A loop glutamate marks this site on a bacterial toxin, lying where both chains of the starting antibody Fv can reach it. All structures and outcomes described here are a model's predictions, and none comes from an experiment.

Target sequence: MYEWDEDKEARNRAKHRIGFSSVWQFEWDTAVYERDDRYDYGEERFRAFGYIGERPFCLVYTPRGENLRIISLRPMHEKEARRYGISKR

Starting Fv: VH: QVQLVQSGAEVKKPGASVKVSCKASGYTFNYFSISWVRQAPGQGIEWMGWIMANQGFANYAQKVQGRVTMTTDRSTSTAYMDLRSLRSDDTAVYYCARIGFAVNVPPESPEFRAVWGQGTTVTVSS VL: DVVMTQSPLSLPVTLGQPASISCRSSQSLTDSNGNSYLNWFQQRPGQSPRRLIYKNRPDPSGVPDRFSGSGSGTDFTLKISRVEAEDVGFYYCMQSYQTRYTFGGGTKVEIK

The two are predicted to dock like this:
């Protein structure tokens, strides 16, 4: 189950031209995961690097009960995709 | 039917390690986190951590950080909890449970239900 | 980590009468959408725990109507509208708002 803040979804769509509902097509089985400790968010956050269709994406999320709260979803940068071994197919 | 079946009881000496297994069936193992909890005799429930099955990424309770390793074997749909440097106060019933988050599961799926293993008694004595 | 405080520790009950168990958290468990990440588990003697309340609502698996969750923010209550003999056992609240889950200390329910 996915959930999100509607204001964050609107900002993400404006900035990255993708809505959070696309997370239903995210390929979790082949994704690379890491803890997102780049900042002190006041909560633990996680990143998943994986495909939606043939394109690599970076998904930032935090578990909330049985849900995943979606925080951001964006296409991966080219050097980022090479670093994680997730190139466009 | 959805099941979590745990390995049998263990008797250990202080300083040893124990590895408890939790075999899942009846659902898509890779899409769910598995939590481990324990309950010492006459005590409440203590959460030890969860592991996300599809990549083996784990998050541990602060109290057991450094002594516990949680892993999965996706080919056998089995989760493991390895607790090291055992002490007598680690004597407890250990449970695996599907009570946390999932990915790629529709909201109305029967796979969304909580499931508990039967428990594994670990006794640590000299 | 979020501290969960249950009260009472022991709750003697009379069959057929209502009962309530309190759970308080050290920080809010309610998000900006109004969802409360507070769960209740029942553990009957000799059994594995069972989830009764999921996100402060009856568990989707189906639980007896006499169980309900109420409250928000930092204060939550499990209510049993009419206690039955099979309700004897331990009850635990658990928060899943933070990624490190925490349980309350438990409440023993017994028939007086």
């Amino acid at each position: 189950m996915y959930e999100w803040d509607e204001d964050k979804e609107a900002r993400n769509r404006a900035k990255h031209r993708i809505g959070f509902s696309s997370v239903w097509q995210f390929e979790w089985d082949t994704a690379v995961y890491e803890r997102d400790d780049r900042y002190d968010y006041g909560e633990e956050r996680f990143r998943a690097f994986g495909y939606i269709g043939e394109r690599p994406f970076c998904l930032v999320y935090t578990p909330r009960g049985e849900n995943l709260r979606i925080i951001s979803l964006r296409p991966m940068h080219e050097k980022e995709a090479r670093r994680y071994g997730i190139s466009k197919r | 039917q959805v099941q979590l079946v745990q390995s049998g009881a263990e008797v250990k000496k202080p300083g040893a390690s124990v590895k408890v297994s939790c075999k899942a069936s009846g659902y898509t193992f890779n899409y769910f986190s598995i939590s481990w909890v324990r309950q010492a005799p006459g005590q409440g429930i203590e959460w030890m951590g969860w592991i996300m099955a599809n990549q083996g990424f784990a998050n541990y309770a602060q109290k057991v950080q450094g002594r516990v390793t949680m892993t999965t074997d996706r080919s056998t749909s089995t989760a493991y909890m390895d607790l090291r440097s055992l002490r007598s106060d680690d004597t407890a019933v250990y449970y695996c449970a599907r009570i946390g988050f999932a990915v790629n599961v529709p909201p109305e799926s029967p796979e969304f239900r909580a499931v508990w293993g039967q428990g594994t008694t670990v006794t640590v004595s000299s | 980590d979020v501290v969960m405080t249950q009260s009472p520790l022991s709750l003697p009950v009379t069959l057929g009468q209502p009962a309530s168990i309190s759970c308080r958290s050290s920080q809010s468990l309610t998000d900006s959408n109004g969802n409360s990440y507070l769960n209740w588990f029942q553990q009957r003697p000799g059994q594995s725990p069972r989830r009764l309340i999921y996100k402060n609502r009856p568990d989707p698996s189906g639980v007896p109507d006499r169980f309900s969750g109420s409250g928000s923010g930092t204060d939550f209550t499990l209510k049993i509208s009419r206690v039955e003999a099979e309700d004897v056992g331990f009850y635990y609240c658990m928060q899943s708002y933070q990624t490190r889950y925490t349980f309350g200390g438990g409440t023993k329910v017994e028939i007086k």

Residues are numbered sequentially along each chain, not by an antibody convention.

## Mutant 1

Heavy-chain Y to H at position 31 (CDR-H1), with light-chain S to R at position 96 (CDR-L3), reduces predicted binding relative to the start. Originally, the tyrosine grazes target D29 and the serine shares a backbone hydrogen bond with target G65. The mutant cannot be placed reliably, so contacts do not explain the loss.

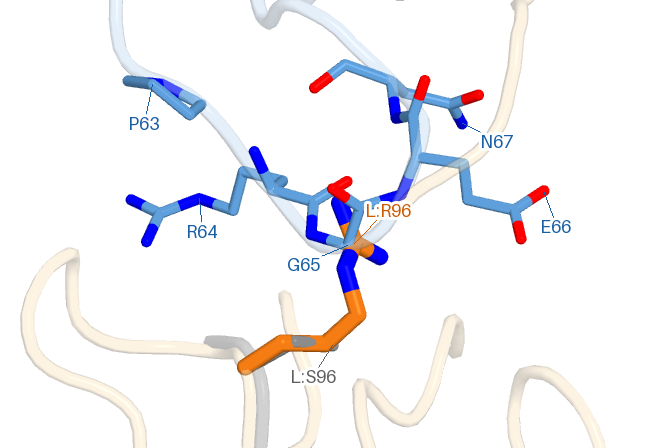
Light-chain S (gray) to R (orange) at position 96, overlaid on the earlier pose beside target P63 to N67 (blue). These views use one predicted model apiece and draw its polar contacts as dashes; the text counts only contacts that most of the models share.

## Mutant 2

Light-chain S to N at position 96 improves predicted binding and gives a new running best. Asparagine keeps the backbone bond to target G65 and also rests against that residue. This closer fit may outweigh the loss of a hydrogen bond from heavy-chain N54 to the target W28 backbone.

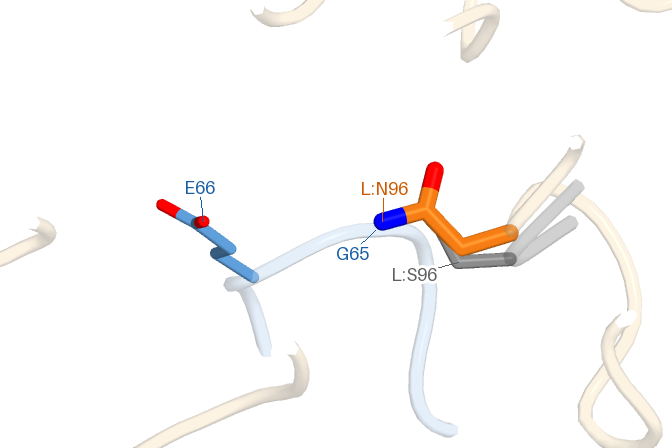
Light-chain S to N at position 96, with target G65 and E66.

## Mutant 3

With heavy-chain P to L at position 107 (CDR-H3) and light-chain Y to H at position 97 (CDR-L3), predicted binding is weaker. Leucine retains proline's contact with target M1 but loses target W24. Histidine still meets target R64, without the former backbone hydrogen bond. Either loss could contribute.

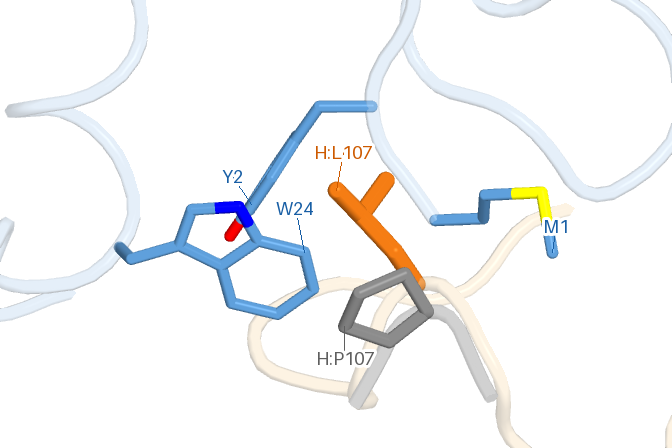
Heavy-chain P to L at position 107, with target M1, Y2 and W24.

## Mutant 4

Heavy-chain P to M at position 106 (CDR-H3) leaves predicted binding about unchanged and is not kept. Proline brushes target M1 and W24, and methionine only the latter, suggesting a peripheral position.

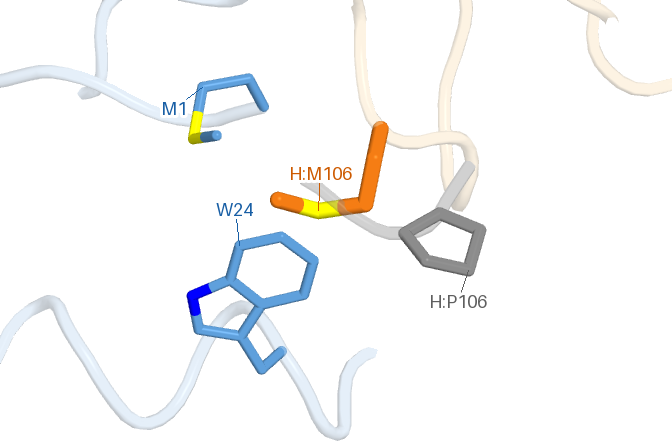
Heavy-chain P to M at position 106 near target M1 and W24, with the earlier binder overlaid on the new pose.

## Mutant 5

Heavy-chain Q to W at position 55 and F to L at position 57, both in CDR-H2, together score above the running best and are carried forward. Glutamine touches target Y33 and hydrogen-bonds to target Y61, whereas tryptophan spreads across target Y33, Y61, P63 and L68. Leucine keeps phenylalanine's contacts with target E34 and F46, trading target R35 for Y33. Covering this largely hydrophobic patch with a broad ring plausibly helps, although neither change is tested alone.

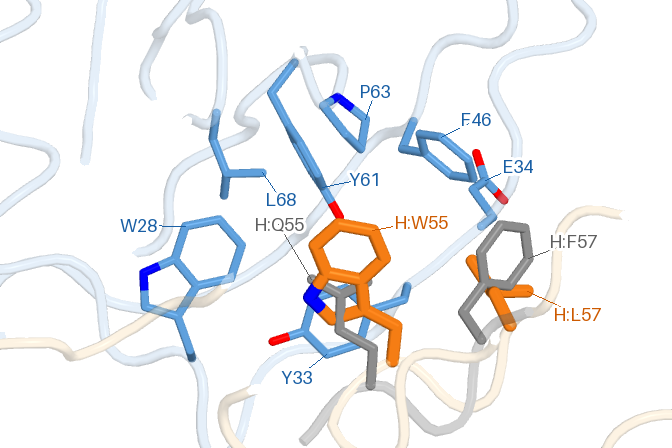
Heavy-chain Q to W at position 55 and F to L at position 57, with target Y33, E34, F46, Y61, P63 and L68.

## Mutant 6

Combining heavy-chain N to I at position 54 (CDR-H2) with light-chain N to Y at position 96 strengthens predicted binding, and both changes are kept. Isoleucine adds target D29 to the existing contact with target W28. Tyrosine preserves the interactions with target G65 and gains a hydrogen bond to the loop glutamate, target E66. Either gain may offset the packing lost between light-chain Y37 and target R64, and between light-chain Y54 and target E66.

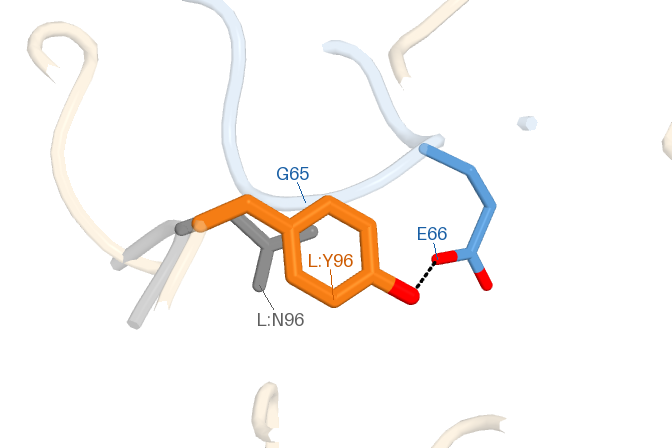
Light-chain N to Y at position 96, with target G65 and E66.

## Mutant 7

Heavy-chain F to G at position 112 (CDR-H3) scores about level with the running best, which stands. Removing the ring removes its contact with target E66. New interactions may compensate: heavy-chain P107 reaches that glutamate, while target R64 gains packing from light-chain Y37 and a hydrogen bond from light-chain Y97.

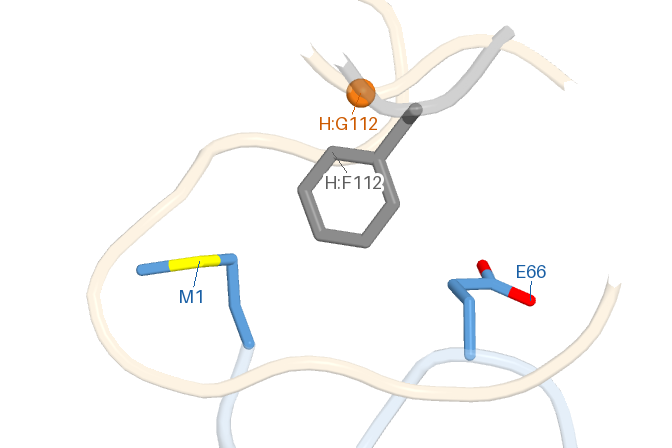
Heavy-chain F to G at position 112, with target M1 and E66.

## Mutant 8

After heavy-chain Y to R at position 31 and light-chain K to Y at position 55 (CDR-L2), predicted binding is essentially unchanged, and neither is kept. At target D29, arginine replaces a hydrogen bond and packing with a salt bridge. At target E66, lysine's salt bridge gives way to a hydrogen bond to the target backbone, and light-chain Y96 loses its bond. Heavy-chain A102 and N104 gain hydrogen bonds to target E66 and Y2, respectively. These exchanges appear to cancel.

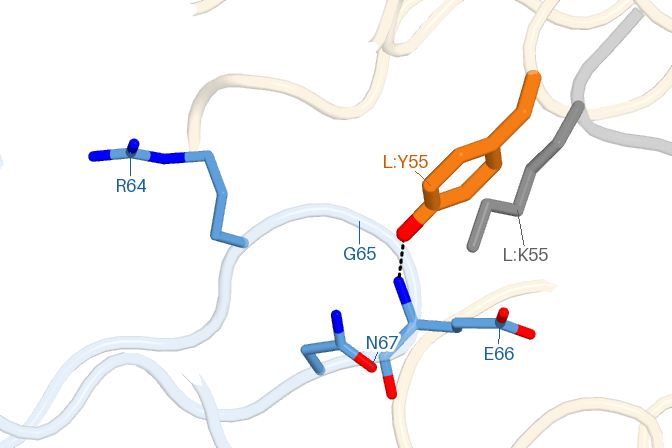
Light-chain K to Y at position 55, with target R64 to N67.

## Mutant 9

Heavy-chain W to Y at position 55, paired with light-chain Y to F at position 37 (CDR-L1), sharply reduces predicted binding. In the running best, tryptophan spans target Y33, F46, Y61, P63 and L68, of which the smaller tyrosine retains only Y33. Phenylalanine keeps the contact with target G65 and adds target R64. Lost hydrophobic coverage is therefore the likelier cause, though the changes are not separated.

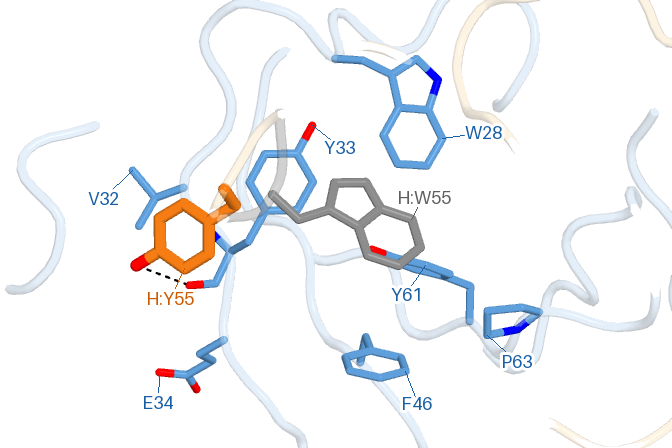
Heavy-chain W to Y at position 55, with target Y33, F46, Y61 and P63.

## Mutant 10

Heavy-chain N to E at position 59 (CDR-H2) makes no clear difference to predicted binding and is dropped. Asparagine only skims target R35 and E44. Glutamate forms a salt bridge with the first but presses against the like-charged second, so repulsion may cancel the attraction.

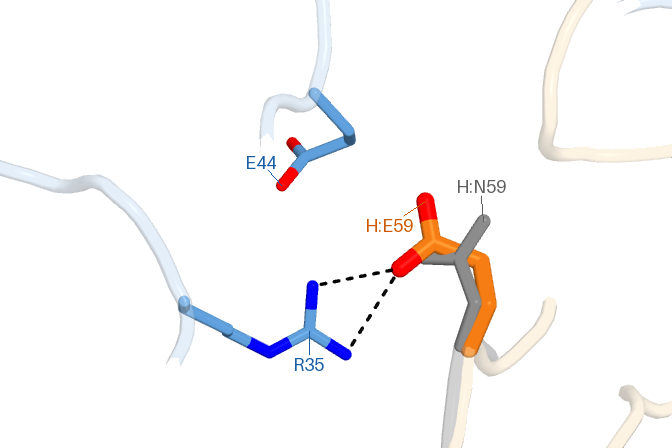
Heavy-chain N to E at position 59, with target R35 and E44.

## Mutant 11

With light-chain R to Y at position 100 (CDR-L3), predicted binding stays about the same, and the running best is retained. Arginine's initial salt bridge to target E44 is by now only a marginal contact. Tyrosine finds no steady partner, but there seems little to lose.

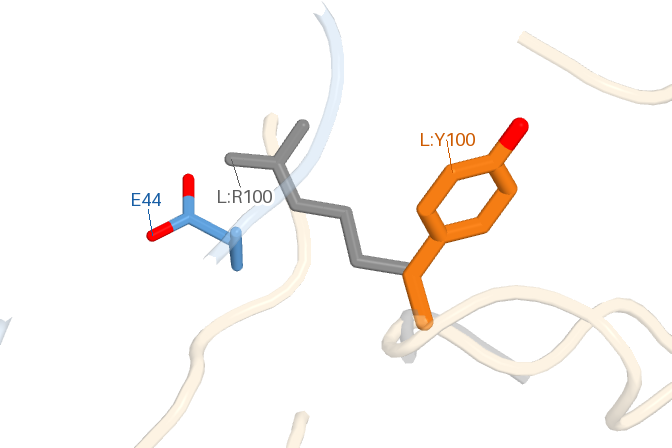
Light-chain R to Y at position 100, with target E44.

## Mutant 12

Light-chain Y to V at position 101 (CDR-L3) scores below the running best. Tyrosine hardly reaches target G65, and valine has no consistent target contact, so the contacts explain little. The ring may instead support the antibody's own loops or chain pairing.

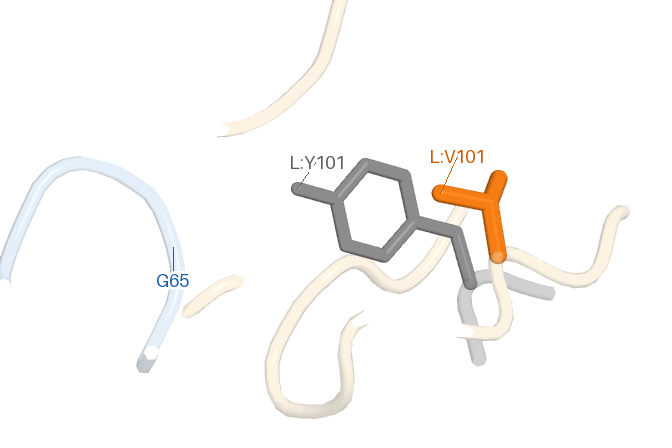
Light-chain Y to V at position 101, with target G65.

## Mutant 13

A mutant with light-chain Y to N at position 37 and Y to D at position 101 is less likely to bind, by the model. Asparagine gives up tyrosine's packing against target G65 and only grazes target N67, while aspartate loses the faint contact with target G65. Light-chain K55 also loses its salt bridge to target E66. New hydrogen bonds from light-chain D31 and S32 apparently do not compensate.

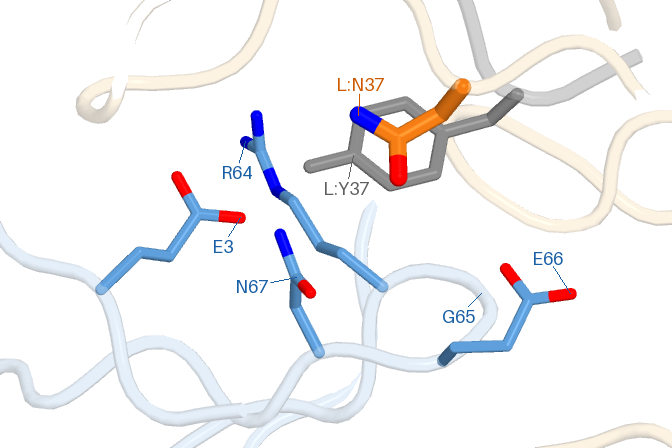
Light-chain Y to N at position 37, with target E3 and R64 to N67.

## Mutant 14

Heavy-chain Y to H at position 31 and L to H at position 57 together weaken predicted binding. Heavy-chain H31 keeps the hydrogen bond to target D29, but neither it nor heavy-chain I54 now lies against that residue. Heavy-chain H57 retains leucine's contacts and adds hydrogen bonds to the backbone of target E34 and R35. The lost packing, or the cost of burying a polar ring, may outweigh those bonds.

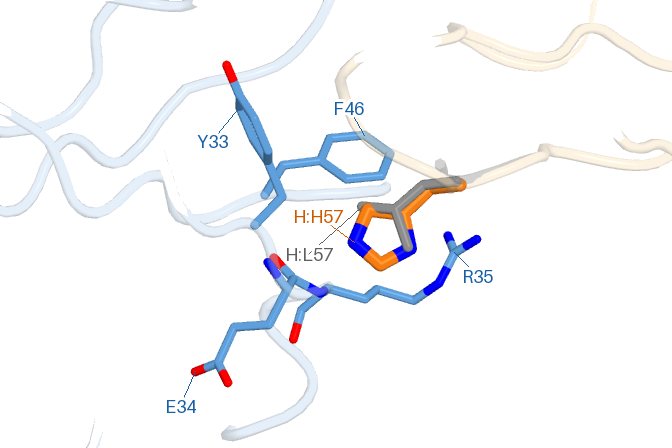
Heavy-chain L to H at position 57, with target Y33, E34, R35 and F46.

## Mutant 15

Heavy-chain F to L at position 101 (CDR-H3), with light-chain Y to P at position 101, scores far below the running best. Leucine keeps phenylalanine's contacts with target P63 and L68 but misses target E66, and proline loses the glancing contact with target G65. Heavy-chain V103 also parts from target W28, and light-chain Y97 from target R64. Proline may distort CDR-L3, but either change could contribute.

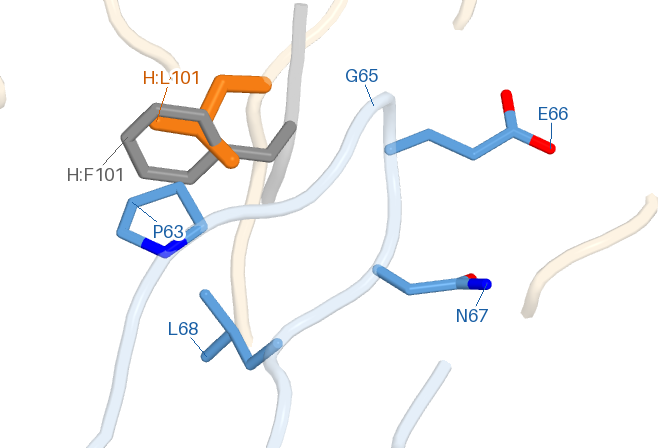
Heavy-chain F to L at position 101, with target P63, E66 and L68.

## Overall result

Mutant 6 is the best design, with much stronger predicted binding than the start and a confidently modelled interface. It differs from the start by heavy-chain I54, W55 and L57 and light-chain Y96.

Final Fv: VH: QVQLVQSGAEVKKPGASVKVSCKASGYTFNYFSISWVRQAPGQGIEWMGWIMAIWGLANYAQKVQGRVTMTTDRSTSTAYMDLRSLRSDDTAVYYCARIGFAVNVPPESPEFRAVWGQGTTVTVSS VL: DVVMTQSPLSLPVTLGQPASISCRSSQSLTDSNGNSYLNWFQQRPGQSPRRLIYKNRPDPSGVPDRFSGSGSGTDFTLKISRVEAEDVGFYYCMQYYQTRYTFGGGTKVEIK

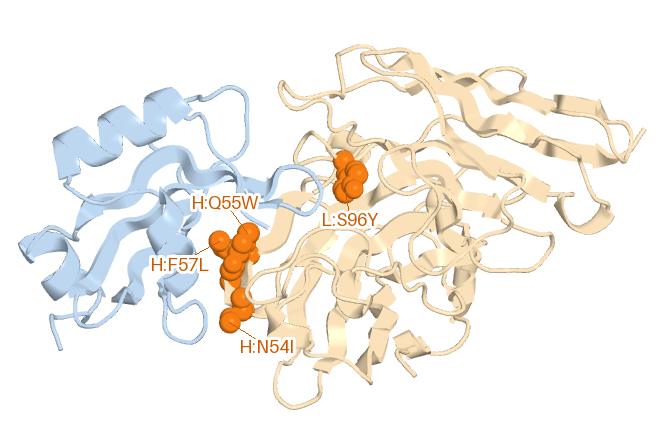
The final complex, with the target pale blue, the binder pale orange and side chains that differ from the start as orange spheres.

## What the target favors

The predictions favor broad hydrophobic coverage of target Y33, F46, Y61, P63 and L68. Heavy-chain W55 supplies a large ring, supported by heavy-chain W50, L57 and F101. Alongside, aliphatic heavy-chain I54 meets target W28 and D29, and heavy-chain Y31 hydrogen-bonds to the latter. At target G65 and E66, the favored design combines close packing with polar partners: light-chain Y96 and Y54 for hydrogen bonds, and light-chain K55 for positive charge.

The predictions disfavor replacing light-chain Y101, despite its minimal target contact. On evidence from paired changes only, they also argue against smaller side chains at heavy-chain positions 55 and 101, histidine at heavy-chain position 31 and arginine at light-chain position 96. A new salt bridge brings no predicted gain when it comes with a nearby like charge or the loss of another bridge.